# Antibody variants against a Fur family peroxide stress regulator

The target is a Fur family peroxide stress response transcriptional regulator from Geovibrionaceae.

Target sequence: MYNVEHILRSHGLRATAQRLLICGEILDAGHIDIDTLYTRLKKKIISLSLATVYKNIHSLMEAGIVSELNVEGKKTLYELNIHQHIHHICDNCGKIEDLHIETEDVREKIASLSGRNIIGCKITVYGKCSDCA

Starting antibody Fv, with each chain numbered sequentially: VH: EVQLVQSGAEVKKPGASVKVSCKASGYTFTSAFMHWVRQAPGQGLEWIGGIIPANGEAKYRRKFQGRVTMTADTSTSTVYMELSSLRSEDTAVYYCTRIDEDSRGVGLDYWGQGTLVTVSS VL: DVQVTQSPSSLSASVGDRVTITCRSSQSLLDRDGDNNLSWYLHKPGKAPQLLIYGASNRASGVPDRFSGSGSGTDFTLTISSLQPEDFATYYCLQQDSFPYTFGQGTKVEIK

Every structure and binding outcome here comes from a prediction, not a measurement.

## CDR-L1 and the heavy-chain loops

What is the expected affinity change with leucine in place of light-chain Asp35?

A large decrease, so the starting design remains the incumbent, the best design so far. Asp35, in CDR-L1, has no stable contact with the target, yet the leucine variant cannot be placed on the target with confidence. The contacts do not explain this. The aspartate may help shape its loop, or its negative charge may suit the target's nearby Arg14.

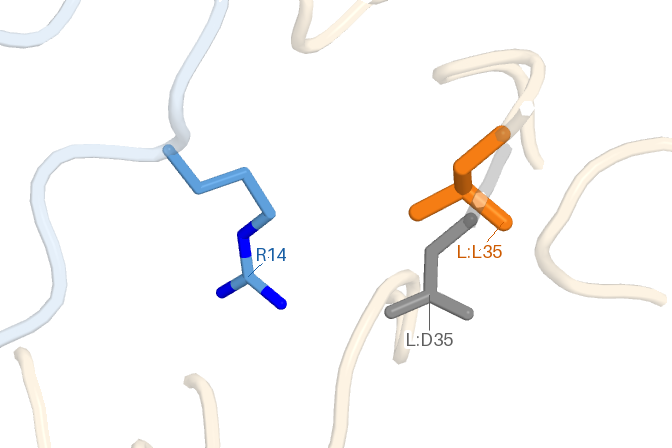
Leucine (orange) in place of light-chain Asp35 (gray), with the target's Arg14 (blue). These views use one predicted model apiece and draw its polar contacts as dashes; only those that persist from model to model count as bonds in the text.

Should isoleucine in place of heavy-chain Ala54, together with histidine in place of heavy-chain Asp102, go into the affinity-maturation round?

No; the pair is predicted to undermine binding. In the incumbent, Ala54 of CDR-H2 rests against the target's Leu21, and Asp102 of CDR-H3 hydrogen-bonds to the target's Gln18. The variant yields no reliable model of the complex. The branched isoleucine could crowd a space suited to a methyl group, or histidine could spoil the hydrogen bond, but this trial cannot apportion the blame. Neither mutation is kept.

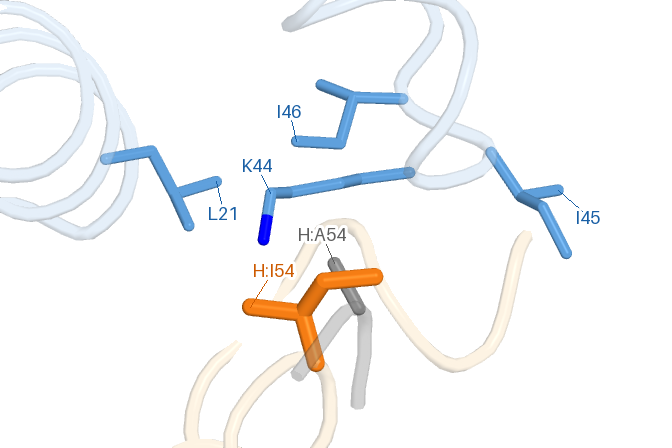
Isoleucine in place of heavy-chain Ala54, with the target's Leu21, Lys44, Ile45 and Ile46.

With glycine in place of heavy-chain Glu101, how well does this antibody bind?

Far less well than before, the prediction says, and the incumbent stands. Glu101, in CDR-H3, lies against the target's Thr16 and Ala17 and hydrogen-bonds to the backbone of Ala17 and Gln18. These last two residues begin a helix, where exposed amide groups welcome a carboxylate. Glycine removes that side chain and can loosen the loop, and either effect might explain why no dependable binding arrangement emerges.

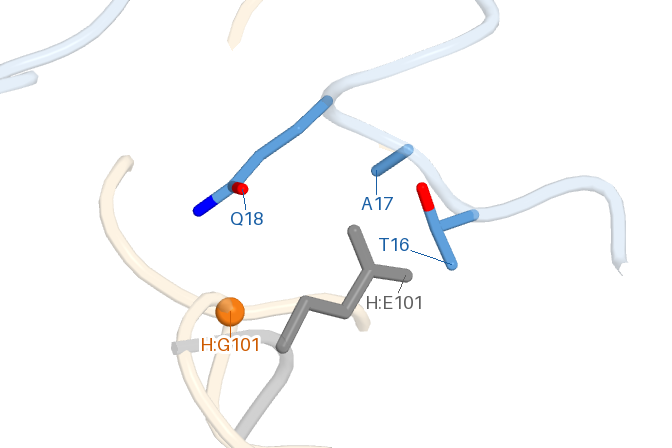
Glycine in place of heavy-chain Glu101, laid onto the earlier design's pose, with the target's Thr16, Ala17 and Gln18.

How is affinity expected to change with leucine in place of heavy-chain Phe33?

It is expected to fall, and the mutation is dropped. The ring of Phe33, in CDR-H1, covers the target's Ala17 and Leu20, a nonpolar patch on that same helix. The model cannot say where leucine would sit. Since leucine is also hydrophobic, the result suggests that the ring's reach or flat shape matters here.

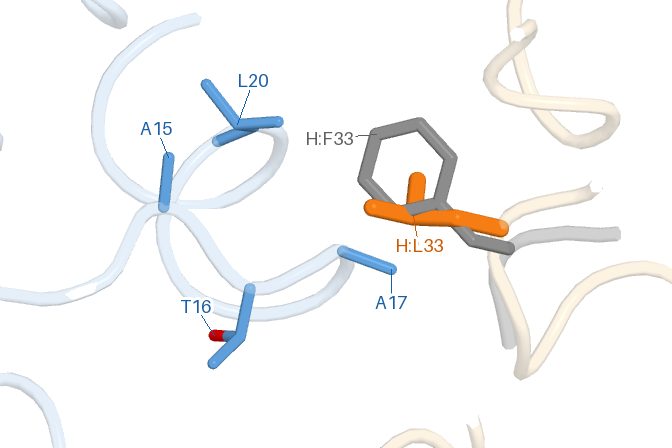
Leucine in place of heavy-chain Phe33, with the target's Ala15, Thr16, Ala17 and Leu20.

## The light-chain loops along the target's Arg9 to Arg14

Do arginine in place of light-chain Ser28 and phenylalanine in place of light-chain Asp97 belong together in the affinity-maturation round?

Yes; they are predicted to boost binding, and this variant becomes the incumbent. Position 28, in CDR-L1, makes no lasting contact as either residue. In CDR-L3, Asp97 forms a salt bridge with the target's Arg9, whereas Phe97 lies across Arg9, Gly12, Leu13 and Arg14. An aromatic ring can cover both the backbone exposed at a glycine and the long stems of arginines, which plausibly outweighs the lost charge pair. This trial alone does not separate the two mutations, however. Elsewhere, light-chain Asn37 stops packing against the target's Arg14.

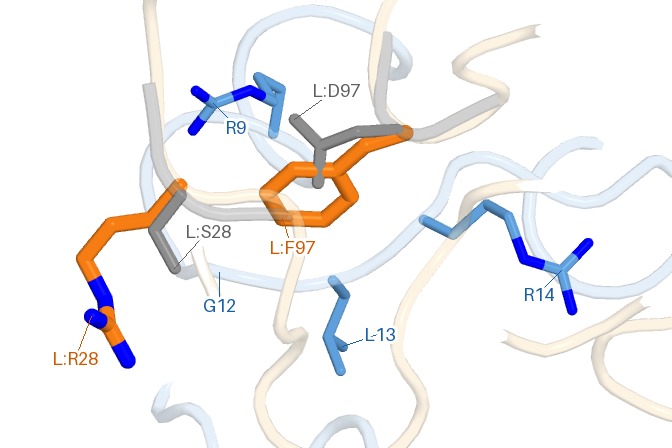
Phenylalanine in place of light-chain Asp97 and arginine in place of light-chain Ser28, with the target's Arg9, Gly12, Leu13 and Arg14.

How well does the antibody bind with aspartate in place of light-chain Gln96?

Better than before, as modelled, so Asp96 joins the incumbent. Gln96, in CDR-L3, only grazes the target's Arg14. Asp96 forms a salt bridge with that arginine and also hydrogen-bonds to it through its own backbone. Nearby, light-chain Tyr101 gains a hydrogen bond to Arg14, and light-chain Ser98 gains one to the target's Arg9. Giving Arg14 a charged partner appears to settle the whole loop against the target.

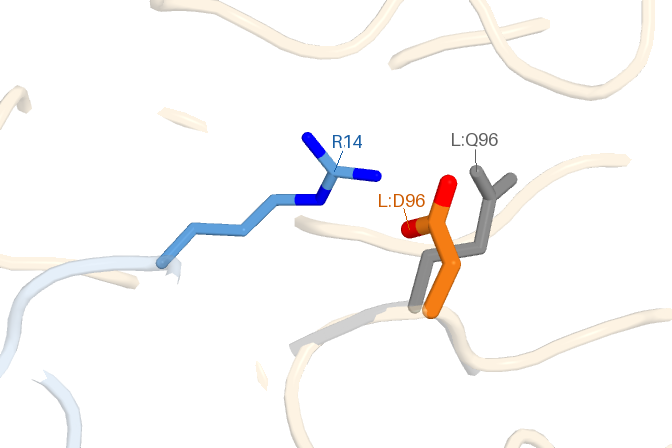
Aspartate in place of light-chain Gln96, with the target's Arg14.

What affinity change is expected from serine in place of light-chain Arg32?

A decrease, so Arg32 stays. This CDR-L1 residue hydrogen-bonds to the backbone of the target's His11, pairs backbone to backbone with Gly12, and leans on Gly12, Leu13 and Ala63. Serine preserves the contacts with His11 and Gly12, even adding a hydrogen bond to the Gly12 backbone, but it no longer reaches Leu13 or Ala63. The arginine's value therefore seems to lie in the packing that its length allows.

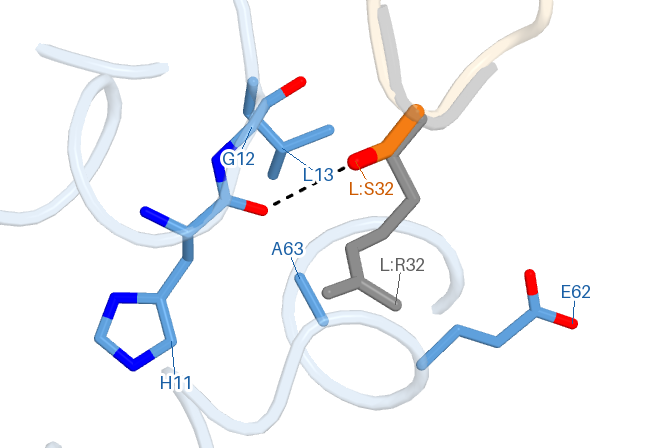
Serine in place of light-chain Arg32, with the target's His11, Gly12, Leu13, Glu62 and Ala63.

Should serine in place of light-chain Arg28 go into the affinity-maturation round?

It is optional; predicted binding is about the same, and the incumbent keeps Arg28. Either residue merely brushes the target's Arg9. Because this mutation restores the starting serine at no clear cost, it points to light-chain Phe97 as the source of the gain in the earlier paired trial.

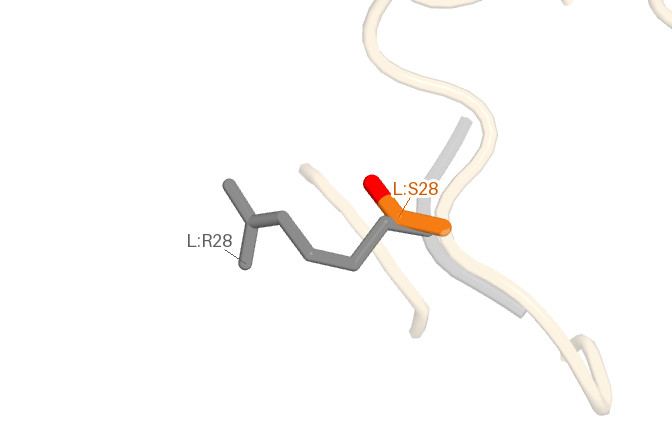
Serine in place of light-chain Arg28, with no target residue close enough to be drawn.

## CDR-H3 and the surrounding loops

With tyrosine in place of heavy-chain Ser103, how well does the antibody bind?

About as well as before, by prediction, so the incumbent retains serine. Neither side chain at this CDR-H3 position holds a contact with the target, and the added ring apparently has nothing to cover. Light-chain Asp33 picks up a hydrogen bond to the target's Ser59, without noticeably shifting the outcome.

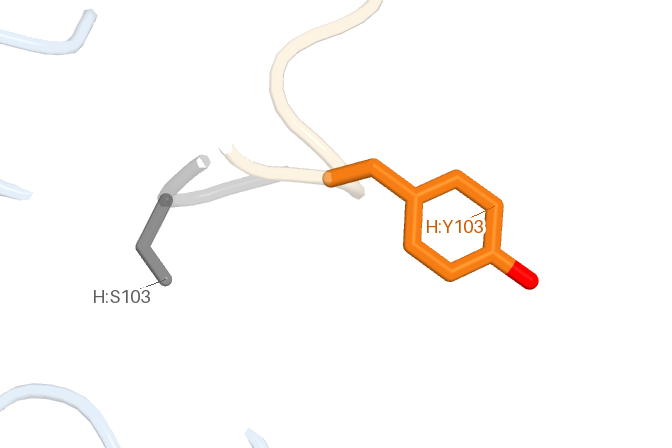
Tyrosine in place of heavy-chain Ser103, with the old binder laid onto the new pose and no target residue near enough to show.

What is the expected affinity change with threonine in place of heavy-chain Ser31 and lysine in place of light-chain Asp31?

A large decrease, and both mutations are set aside. Heavy-chain Ser31, in CDR-H1, skims the target's Ile45 and Ser47, while light-chain Asp31, in CDR-L1, has only glancing contact with the target's Gly12 and Arg14. The variant has no trustworthy bound structure. Turning a negative charge positive beside Arg14 is a plausible cause, although a contribution from the threonine cannot be excluded.

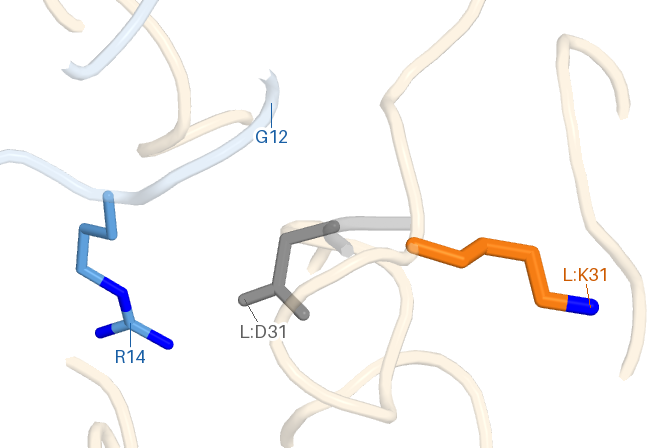
Lysine in place of light-chain Asp31, with the target's Gly12 and Arg14.

Should leucine in place of light-chain Asp31 enter the affinity-maturation round?

No; it is predicted to undermine binding severely, and the antibody's placement again becomes uncertain. This single mutation shows that the position matters despite its faint contacts. Leucine is uncharged, so repulsion cannot account for both trials. A reading that fits both is that the aspartate itself is needed, either to complement this arginine-rich stretch of the target or to hold CDR-L1 in shape.

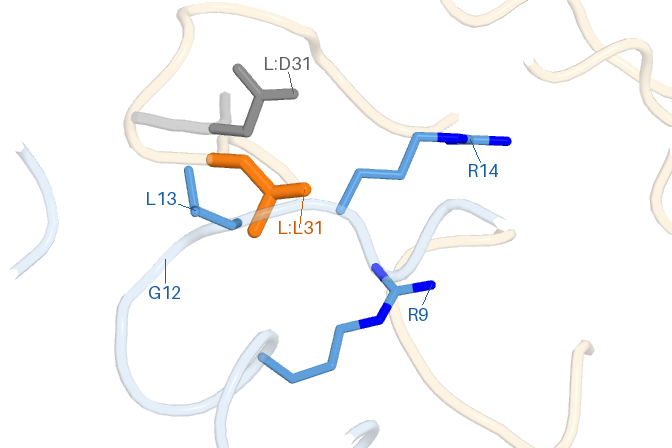
Leucine in place of light-chain Asp31, with the target's Arg9, Gly12, Leu13 and Arg14.

How well does the antibody bind with arginine in place of heavy-chain Glu101?

Much less well, according to the computation, so glutamate remains. In the incumbent, Glu101 sits against the target's Ala17 and Gln18, hydrogen-bonds to the Ala17 backbone, and bonds to Gln18 through its own backbone. No convincing complex is found for arginine, whose positive charge would suit the start of a helix poorly. With both glycine and arginine faring badly, the likely common cause is the missing carboxylate.

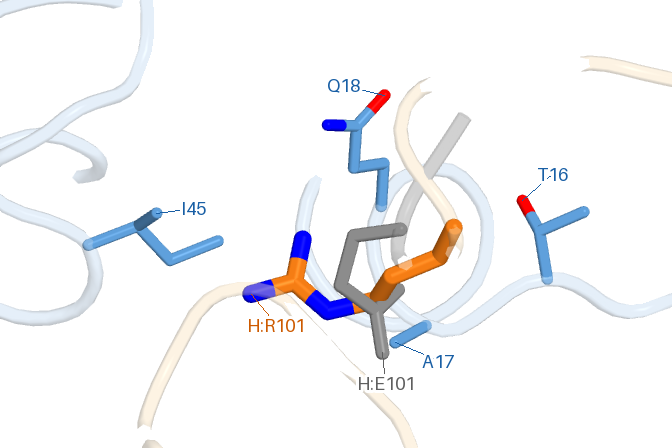
Arginine in place of heavy-chain Glu101, with the target's Thr16, Ala17, Gln18 and Ile45.

What change in affinity is expected with tryptophan in place of light-chain Phe99?

A steep drop, which leaves the incumbent unchanged. Phe99, in CDR-L3, rests on the target's Glu5. Tryptophan is also aromatic, but its larger double ring may not fit the available space. That remains an inference, because the variant's modelled position is too uncertain to reveal a clash.

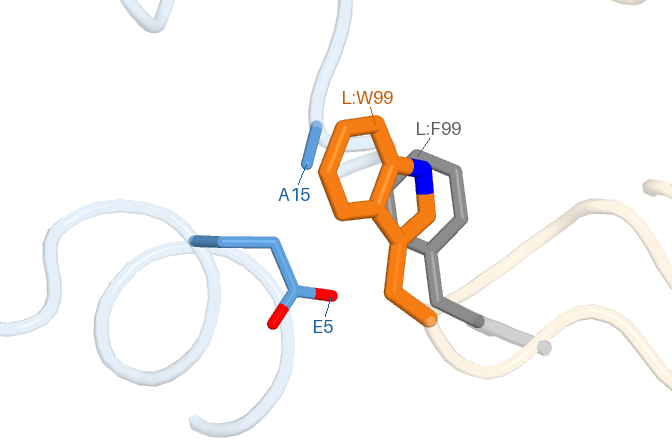
Tryptophan in place of light-chain Phe99, with the target's Glu5 and Ala15.

Should aspartate in place of heavy-chain Gly105 go into the affinity-maturation round?

Yes; it is predicted to strengthen binding, and the variant becomes the incumbent. The contacts do not account for the gain. Neither residue at this CDR-H3 position engages the target consistently, and heavy-chain Glu101 actually loses its hydrogen bonds with the target's Ala17 and Gln18, along with its packing against Ala17. Aspartate might restrict the loop's flexibility or add favorable charge opposite a basic surface.

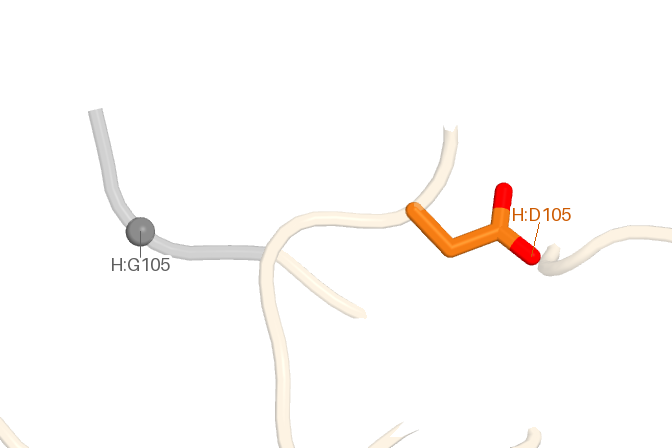
Aspartate in place of heavy-chain Gly105, with the old binder laid onto the new pose and no target residue close enough to appear.

## The interface as a whole

The best design carries light-chain Arg28, Asp96 and Phe97, together with heavy-chain Asp105. It is predicted to bind far better than the start, with moderate confidence in the modelled interface.

Its sequence: VH: EVQLVQSGAEVKKPGASVKVSCKASGYTFTSAFMHWVRQAPGQGLEWIGGIIPANGEAKYRRKFQGRVTMTADTSTSTVYMELSSLRSEDTAVYYCTRIDEDSRDVGLDYWGQGTLVTVSS VL: DVQVTQSPSSLSASVGDRVTITCRSSQRLLDRDGDNNLSWYLHKPGKAPQLLIYGASNRASGVPDRFSGSGSGTDFTLTISSLQPEDFATYYCLQDFSFPYTFGQGTKVEIK

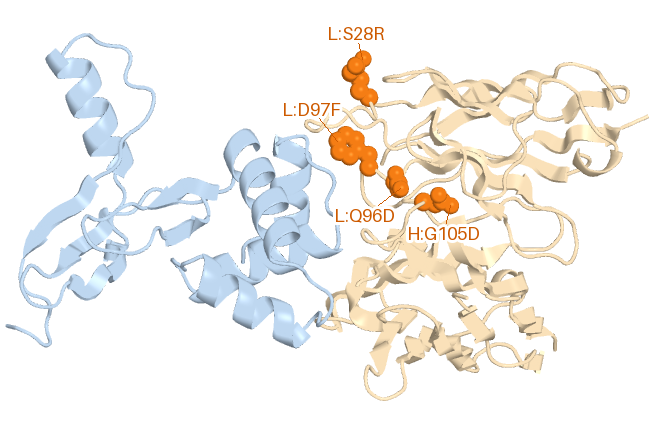
The final complex, with the target pale blue, the antibody pale orange and the side chains that differ from the start as orange spheres.

Along the target's Arg9 to Arg14, the predictions favor a mixture of charge pairing and broad packing. On the light chain, that means an acid at 96 for Arg14, an aromatic ring at 97, and hydrogen-bonding hydroxyls at Ser98 and Tyr101. The long light-chain Arg32 reaches the target's Leu13 and Ala63, while light-chain Asp33, never varied, pairs with the target's Arg19.

On the target helix bearing Ala17, Leu20 and Leu21, the predictions favor nonpolar cover, supplied by heavy-chain Phe33, Ile52 and Ala54. They also favor glutamate at heavy-chain 101, which in the final model packs against the target's Thr16 and Gln18 and forms a salt bridge with Arg14. Aspartate is preferred to glycine at heavy-chain 105, even without a direct partner.

The predictions argue against removing the acids at heavy-chain 101 or light-chain 31 and 35, shortening light-chain Arg32, trading the ring of heavy-chain Phe33 for leucine, or enlarging light-chain Phe99 to tryptophan.